# A nanobody against a gamma-glutamylcyclotransferase family protein

The target, a gamma-glutamylcyclotransferase family protein from Spirochaetia: MHTVFVYGTLKRGFRLHDHMEGARFLAEGVLHGHRMHKITWYPAICADPEYRVYGELFEVDDAILEVLDEVEDRGILYERHLKTVDVLSLNHSGSIEMSEGSGPISEQIQAFVYIYMHPLEDGLIASGRFEK

The starting nanobody (VHH): QVQLVESVGGLVQPGDSLRLSCAASGPSFDRYHFAWFRQVPGKEREFVSHILFDGDTNYADSVEGRFTISRDSAKRTVYLQMNTLAPEDTAAYYCAATLSKGAFPSEPRFYSSWGQGTLVTVSS

Modelled complex:
Amino acid sequence: MHTVFVYGTLKRGFRLHDHMEGARFLAEGVLHGHRMHKITWYPAICADPEYRVYGELFEVDDAILEVLDEVEDRGILYERHLKTVDVLSLNHSGSIEMSEGSGPISEQIQAFVYIYMHPLEDGLIASGRFEK
Amino acid sequence: QVQLVESVGGLVQPGDSLRLSCAASGPSFDRYHFAWFRQVPGKEREFVSHILFDGDTNYADSVEGRFTISRDSAKRTVYLQMNTLAPEDTAAYYCAATLSKGAFPSEPRFYSSWGQGTLVTVSS
């Protein structure tokens, strides 16, 4: 079993989410130190210490991971990297918060993340949130 | 992997229409993107058209307005309607499929499954 962080069209309710069939949703999460851009109808991310990316964490088996590698053109468009992702949780008010002294949360998780292999210059999504 | 079989092509006259079909067998038809490529002997495969899993389409400039790609989930089949055919459309036509979201229209390397091809001849 593997943990994957998805930030784009593989998220619940998005165009490619059917490829996640059989995966178990774990939580929403934040990947720090990465910047998001819109390519065409899908996003991509690259390293940048001034930004963060919001997404979803899933537990997947080897079969789903192989499908995701094909979907993401691993080795051509994206590489799969292991990254530390902060787990988002609801606090007592039902608000989503980062685990940095504003609520009772302390969890980080190692997850695979698909990182774009080419320069990203246009289409900045400064919020780090890919929305419909 | 999806398996692809193209319909029989044909010999036609300039100005005629022809419809090719590509039967897709295997799991998950609805998750695949499909494309048509064509090849003249001694030349590289040329992109013709693609259709994404959700129905969005794109065409090579040389065929836009004349050719239409479509897909039918119930029949698990992809079609290429070719209108106003000209001698330069003579080629072997190939159906291709991929799960890749980043499949570039003109780049055969992104397509993981291929049919064996079918010959379309437009007489000169």

The target's site combined helical residues (Leu16, Asp18, His19, Val67, Glu70, Val71, Glu72), loop residues (Thr9, Arg15, Trp41, Tyr42, Asp73, Ile76, Leu77) and Tyr78 on a strand. Numbering runs sequentially along each chain, without an antibody scheme.

All structures and binding effects here were model predictions, and experiments might show something different. Each design was compared with the working design, the best one up to that point. This was initially the starting nanobody, which could not be placed reliably on the target.

## CDR2 and the middle of CDR3

The design with L52D+K101V, in CDR2 and CDR3 respectively, was predicted to bind more weakly and was set aside. It gained an acid and lost a base, but neither it nor its parent had a dependable pose, so contacts could not explain the difference.

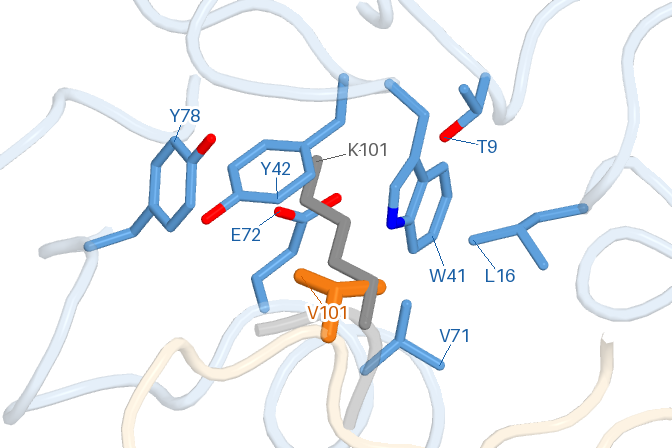
K101V near target Trp41, Tyr42 and Glu72, with the old side chain gray, the new one orange and target residues blue. Here and below, any dashes link polar atoms that lie close in one sampled model; only those that persist from model to model count as bonds in the text.

With S100G in CDR3, computed binding went up, and this became the working design. A defined pose emerged in which the nanobody's Gly100 only grazed target Glu70, Val71 and Asp73. Glycine lacks a side chain and permits unusual backbone angles, so it may have helped by letting the loop settle against the site.

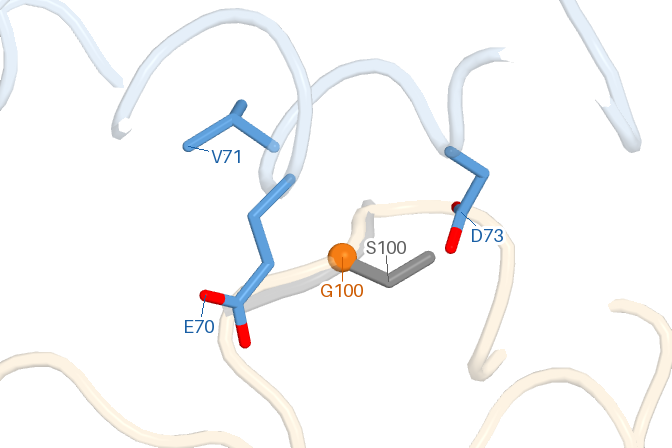
S100G beside target Glu70, Val71 and Asp73.

K101I+F110R, both in CDR3, came out far behind in the prediction. The nanobody's Lys101 had packed against target Leu16, Trp41, Tyr42, Glu72 and Tyr78, formed a salt bridge with Glu72, and made backbone hydrogen bonds to Val71 and Asp73. Its Phe110 had rested on target Asp73, Ile76 and Leu77. The variant had no reliable pose, and the loss could not be divided between the two replacements.

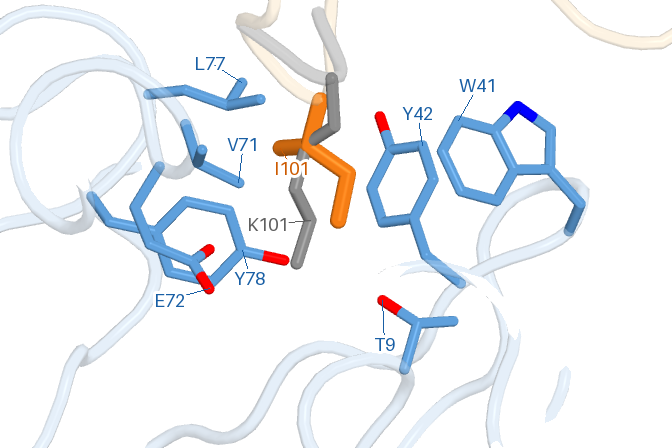
K101I among target Trp41, Tyr42, Glu72 and Tyr78.

L52D+F104Y was strongly favored by the calculation, and both replacements were carried forward. In CDR2, Leu52 had packed on target Trp41, whereas Asp52 made no lasting contact. In CDR3, Phe104 had lain against target Tyr42, whereas Tyr104 merely brushed Leu77. The nanobody's Lys101 gained packing on target Leu77 but lost its backbone bond with Val71. The bond from nanobody Gly102 to target Asp73 also disappeared, as did Phe110's packing on target Leu77. These contacts did not explain the gain, and neither replacement could be credited alone.

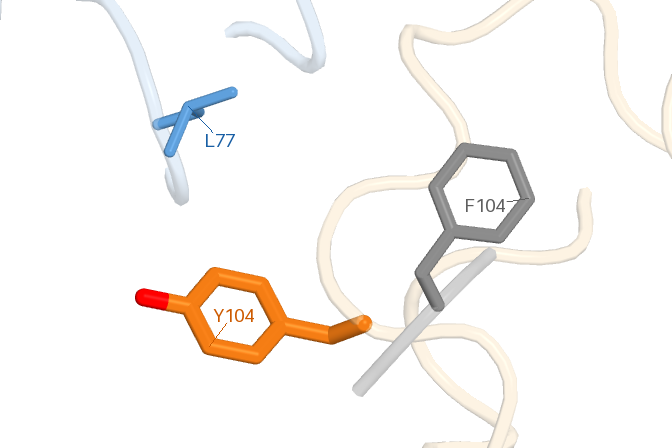
F104Y near target Leu77, with the old binder laid onto the new pose.

## CDR3 around target Glu72 and Asp73

On this new background, K101I+F110R was predicted to bind much more weakly. The nanobody's Ile101 still packed on target Trp41, Tyr42 and Leu77 and made backbone bonds with Val71 and Asp73, but the salt bridge to Glu72 was gone. Arg110 formed a salt bridge with target Asp73 in place of phenylalanine's packing on Asp73 and Ile76. Nanobody Thr98, Gly102 and Tyr104 gained contacts with target Glu70, Asp73 and Ile76, respectively, which evidently did not compensate.

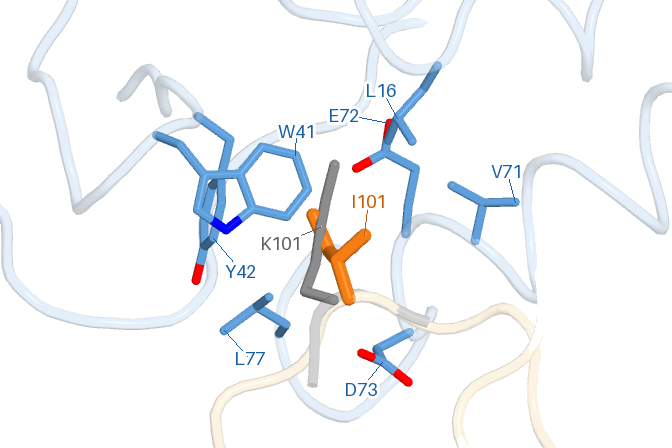
K101I with target Trp41, Tyr42, Val71, Glu72 and Leu77.

F110R alone was disfavored by the calculation. The nanobody's arginine again paired with target Asp73 and gave up the packing on Ile76. Lys101 regained its backbone bond with target Val71 but lost packing on Glu72 and Leu77, while nanobody Tyr104 settled against target Leu77. A surface salt bridge competes with water, and this one was probably worth less than an aromatic ring covering a hydrophobic side chain.

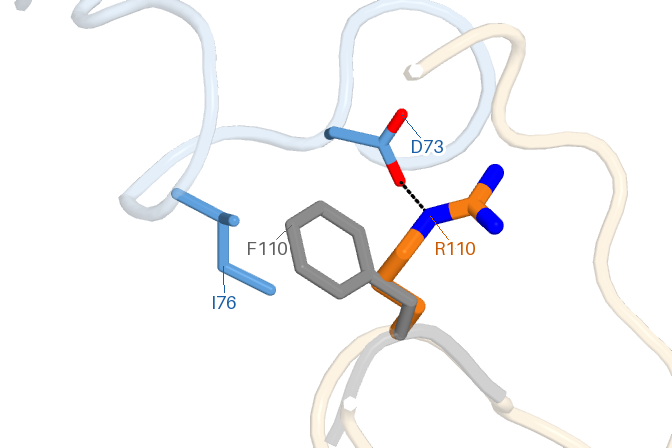
F110R beside target Asp73 and Ile76.

Computed binding went down sharply with K101I+E107L, and the model no longer settled on a pose. The nanobody's Glu107, in CDR3, had made no persistent target contact, so suspicion fell on the loss of Lys101 and its salt bridge, although the pair did not separate the effects.

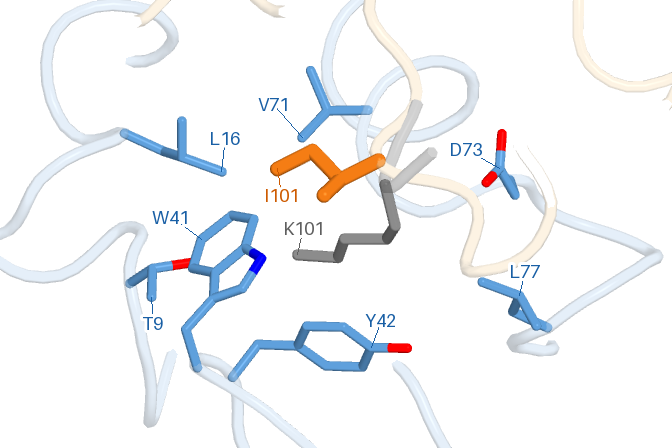
K101I near target Trp41, Tyr42, Asp73 and Leu77.

K101I+A103P also came out far behind in the prediction, with no dependable placement. The nanobody's Ala103 had only skimmed target Tyr42 and Leu77. Proline might have constrained CDR3 unhelpfully, but the accompanying loss of lysine obscured any effect of its own.

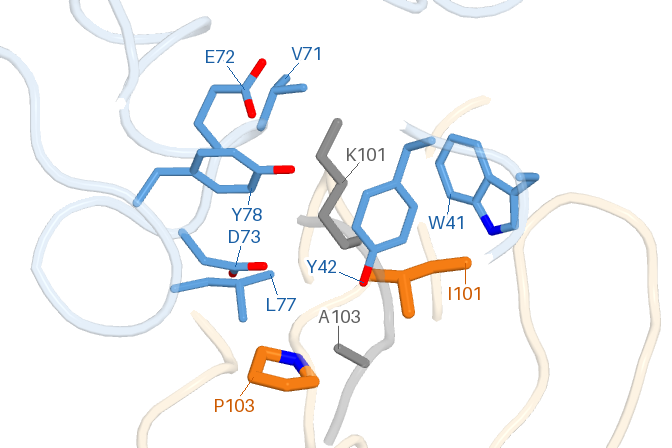
K101I+A103P near target Tyr42, Glu72 and Leu77, with the variant laid onto the earlier design's pose.

K101I by itself was predicted to bind far more weakly and left the pose uncertain, so this replacement needed no partner to cause a large loss. The nanobody's lysine appeared to do two jobs: its long hydrocarbon stem could lie against target Trp41, Tyr42 and Leu77 while its charged tip paired with Glu72. Isoleucine, shorter, branched and uncharged, could offer only packing.

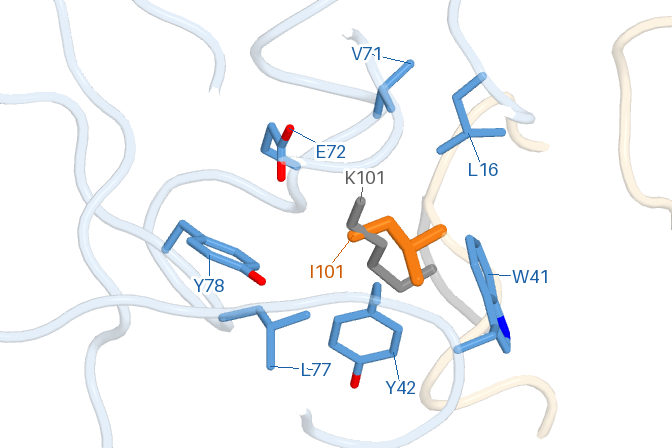
K101I among target Trp41, Tyr42, Glu72 and Leu77.

## The core and its flanks in CDR1, CDR2 and CDR3

F53D+T98K was strongly disfavored by the calculation and had no trustworthy pose. In CDR2, Phe53 had packed on target Arg15, Leu16 and Trp41, a surface suited to a broad ring that aspartate could hardly imitate. In CDR3, Thr98 had lightly touched target Glu70 and Asp73. Lysine there might seem a match for those acids, but any benefit was hidden in the overall loss.

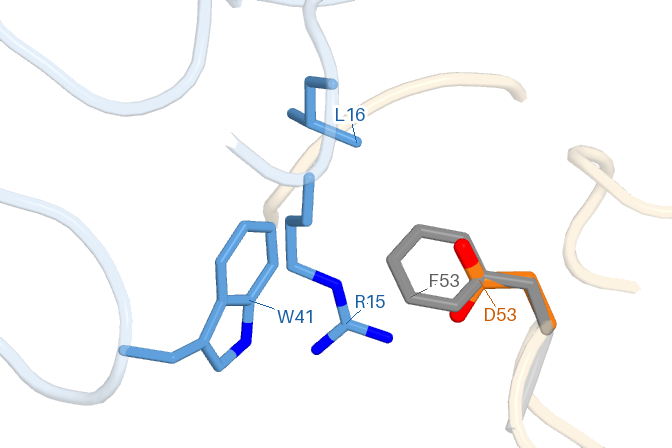
F53D near target Arg15, Leu16 and Trp41, with the variant laid onto the earlier design's pose.

R109K+S112P, both in CDR3, was predicted to bind more tightly and became the working design. The nanobody's Lys109 packed on target Ile76, as arginine had. Pro112 packed against target Glu70, where serine had made a hydrogen bond. Proline may have steadied the base of the loop, but the gain belonged to the pair.

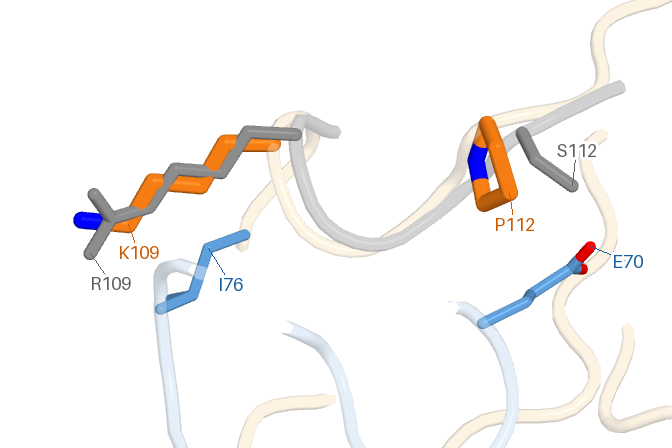
R109K+S112P beside target Ile76 and Glu70.

Under F110R+P112S, computed binding went down steeply. The nanobody's Arg110 made only glancing contact with target Asp73 and Ile76, without a salt bridge, and Ser112 returned to hydrogen bonding with target Glu70. In CDR1, Arg31 gained packing on target Asp18 but lost its bond to the backbone of Arg15. The drop exceeded that for F110R alone, hinting that proline mattered, though the backgrounds differed.

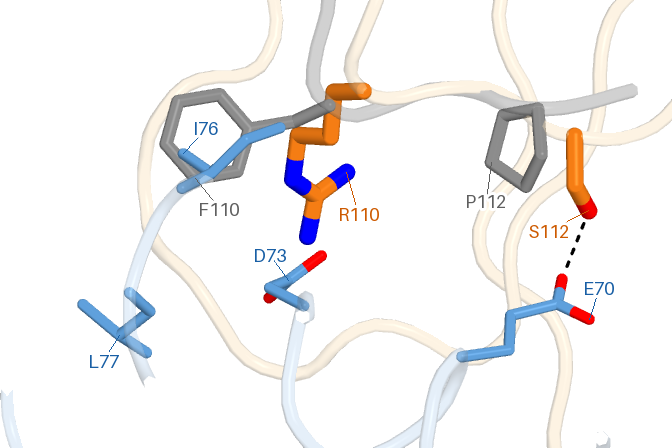
F110R+P112S with target Glu70, Asp73, Ile76 and Leu77.

T98S+K101I fell far behind in the prediction and could not be placed with confidence. The nanobody's Thr98 had been marginal to the interface, whereas Lys101, now also packing on target Tyr78, was central. Losing the lysine was probably explanation enough.

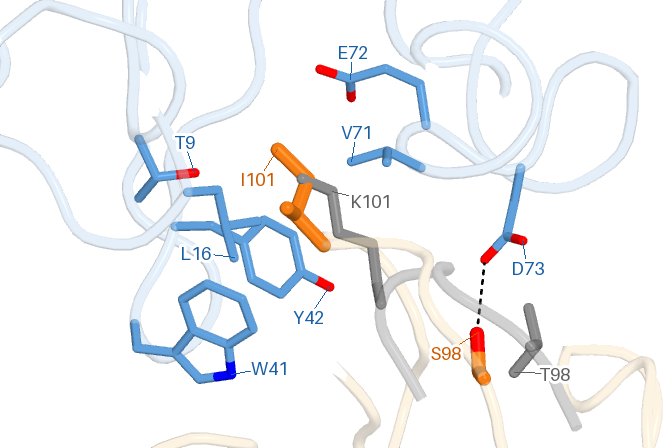
T98S+K101I with target Trp41, Tyr42, Glu72 and Asp73.

R31G+F53V was predicted to bind much more weakly. The nanobody's Arg31 had formed a salt bridge with target Asp18, hydrogen bonded to the backbone of Arg15 and packed on His19; glycine kept just a faint contact with His19. The nanobody's Phe53 had covered target Arg15 and Trp41, while valine scarcely reached Arg15. Both smaller residues surrendered contacts, and their shares of the loss were unresolved.

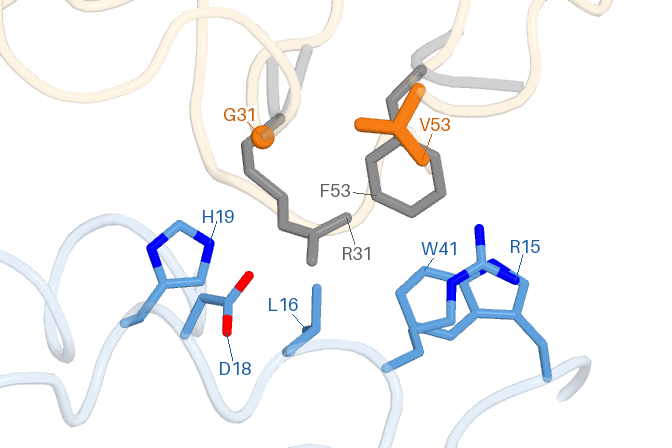
R31G+F53V near target Arg15, Asp18, His19 and Trp41.

K101I+E107L, applied to the current working design, was again heavily disfavored by the calculation. No clear pose remained, and since the nanobody's Glu107 still had no stable target contact, the missing lysine was the likelier cause.

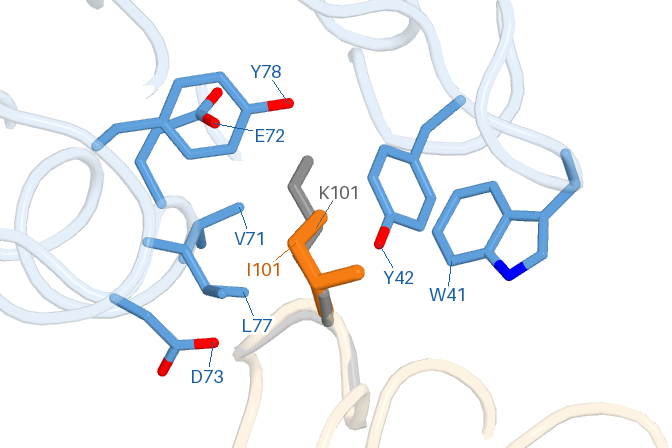
K101I near target Trp41, Tyr42, Glu72 and Tyr78.

With K101I alone on this background, computed binding went down sharply and the pose was again unresolved. The replacements at nanobody positions 109 and 112 had evidently not relieved the dependence on lysine's packing and its pairing with target Glu72.

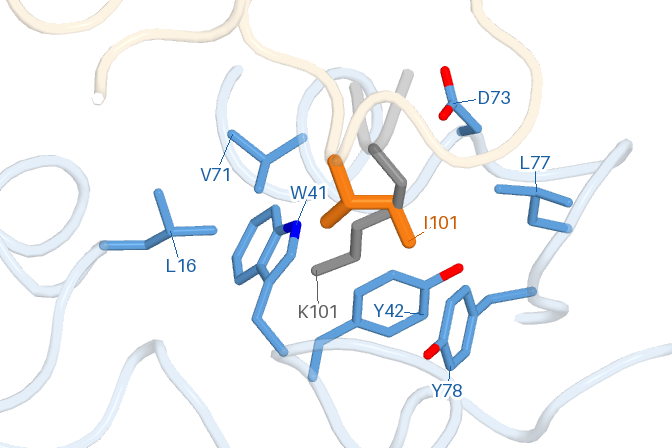
K101I among target Trp41, Tyr42, Leu77 and Tyr78.

## The assembled interface

The best design overall carried L52D+S100G+F104Y+R109K+S112P. It had a confidently modelled interface and was predicted to bind far more tightly than the starting nanobody.

Its sequence: QVQLVESVGGLVQPGDSLRLSCAASGPSFDRYHFAWFRQVPGKEREFVSHIDFDGDTNYADSVEGRFTISRDSAKRTVYLQMNTLAPEDTAAYYCAATLGKGAYPSEPKFYPSWGQGTLVTVSS

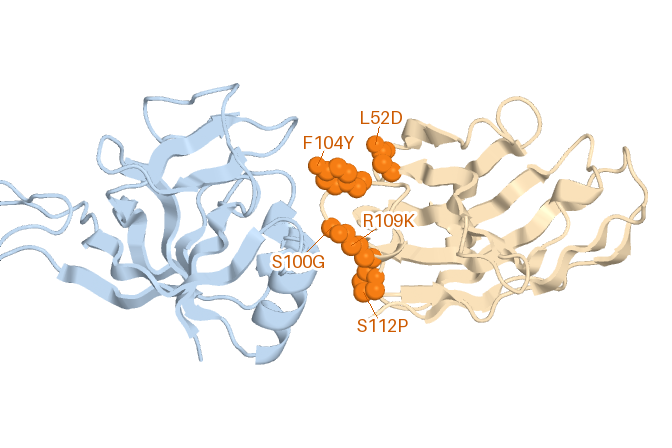
The whole final complex, with the target pale blue, the binder pale orange and side chains that differ from the start as orange spheres.

Above all, the predictions favored a long, positively charged side chain at nanobody position 101, where lysine lay among target Trp41, Tyr42, Leu77 and Tyr78 and paired with Glu72. They also favored glycine beside it at 100, and phenylalanine at 110 against target Asp73 and Ile76.

Support for the flanks came from paired replacements. It pointed to nanobody Arg31 reaching target Asp18, an aromatic ring at 53 over target Arg15 and Trp41, Asp52 together with Tyr104, and Lys109 together with Pro112. Two further nanobody residues made contacts but were never varied: Asp54 formed a salt bridge with target Arg15, and Leu99 packed on target His19, Glu70 and Val71.

The predictions argued against a branched hydrophobic residue at nanobody position 101, against shrinking 31 and 53 together, and against trading the ring at 110 for arginine, even with an acidic partner within reach.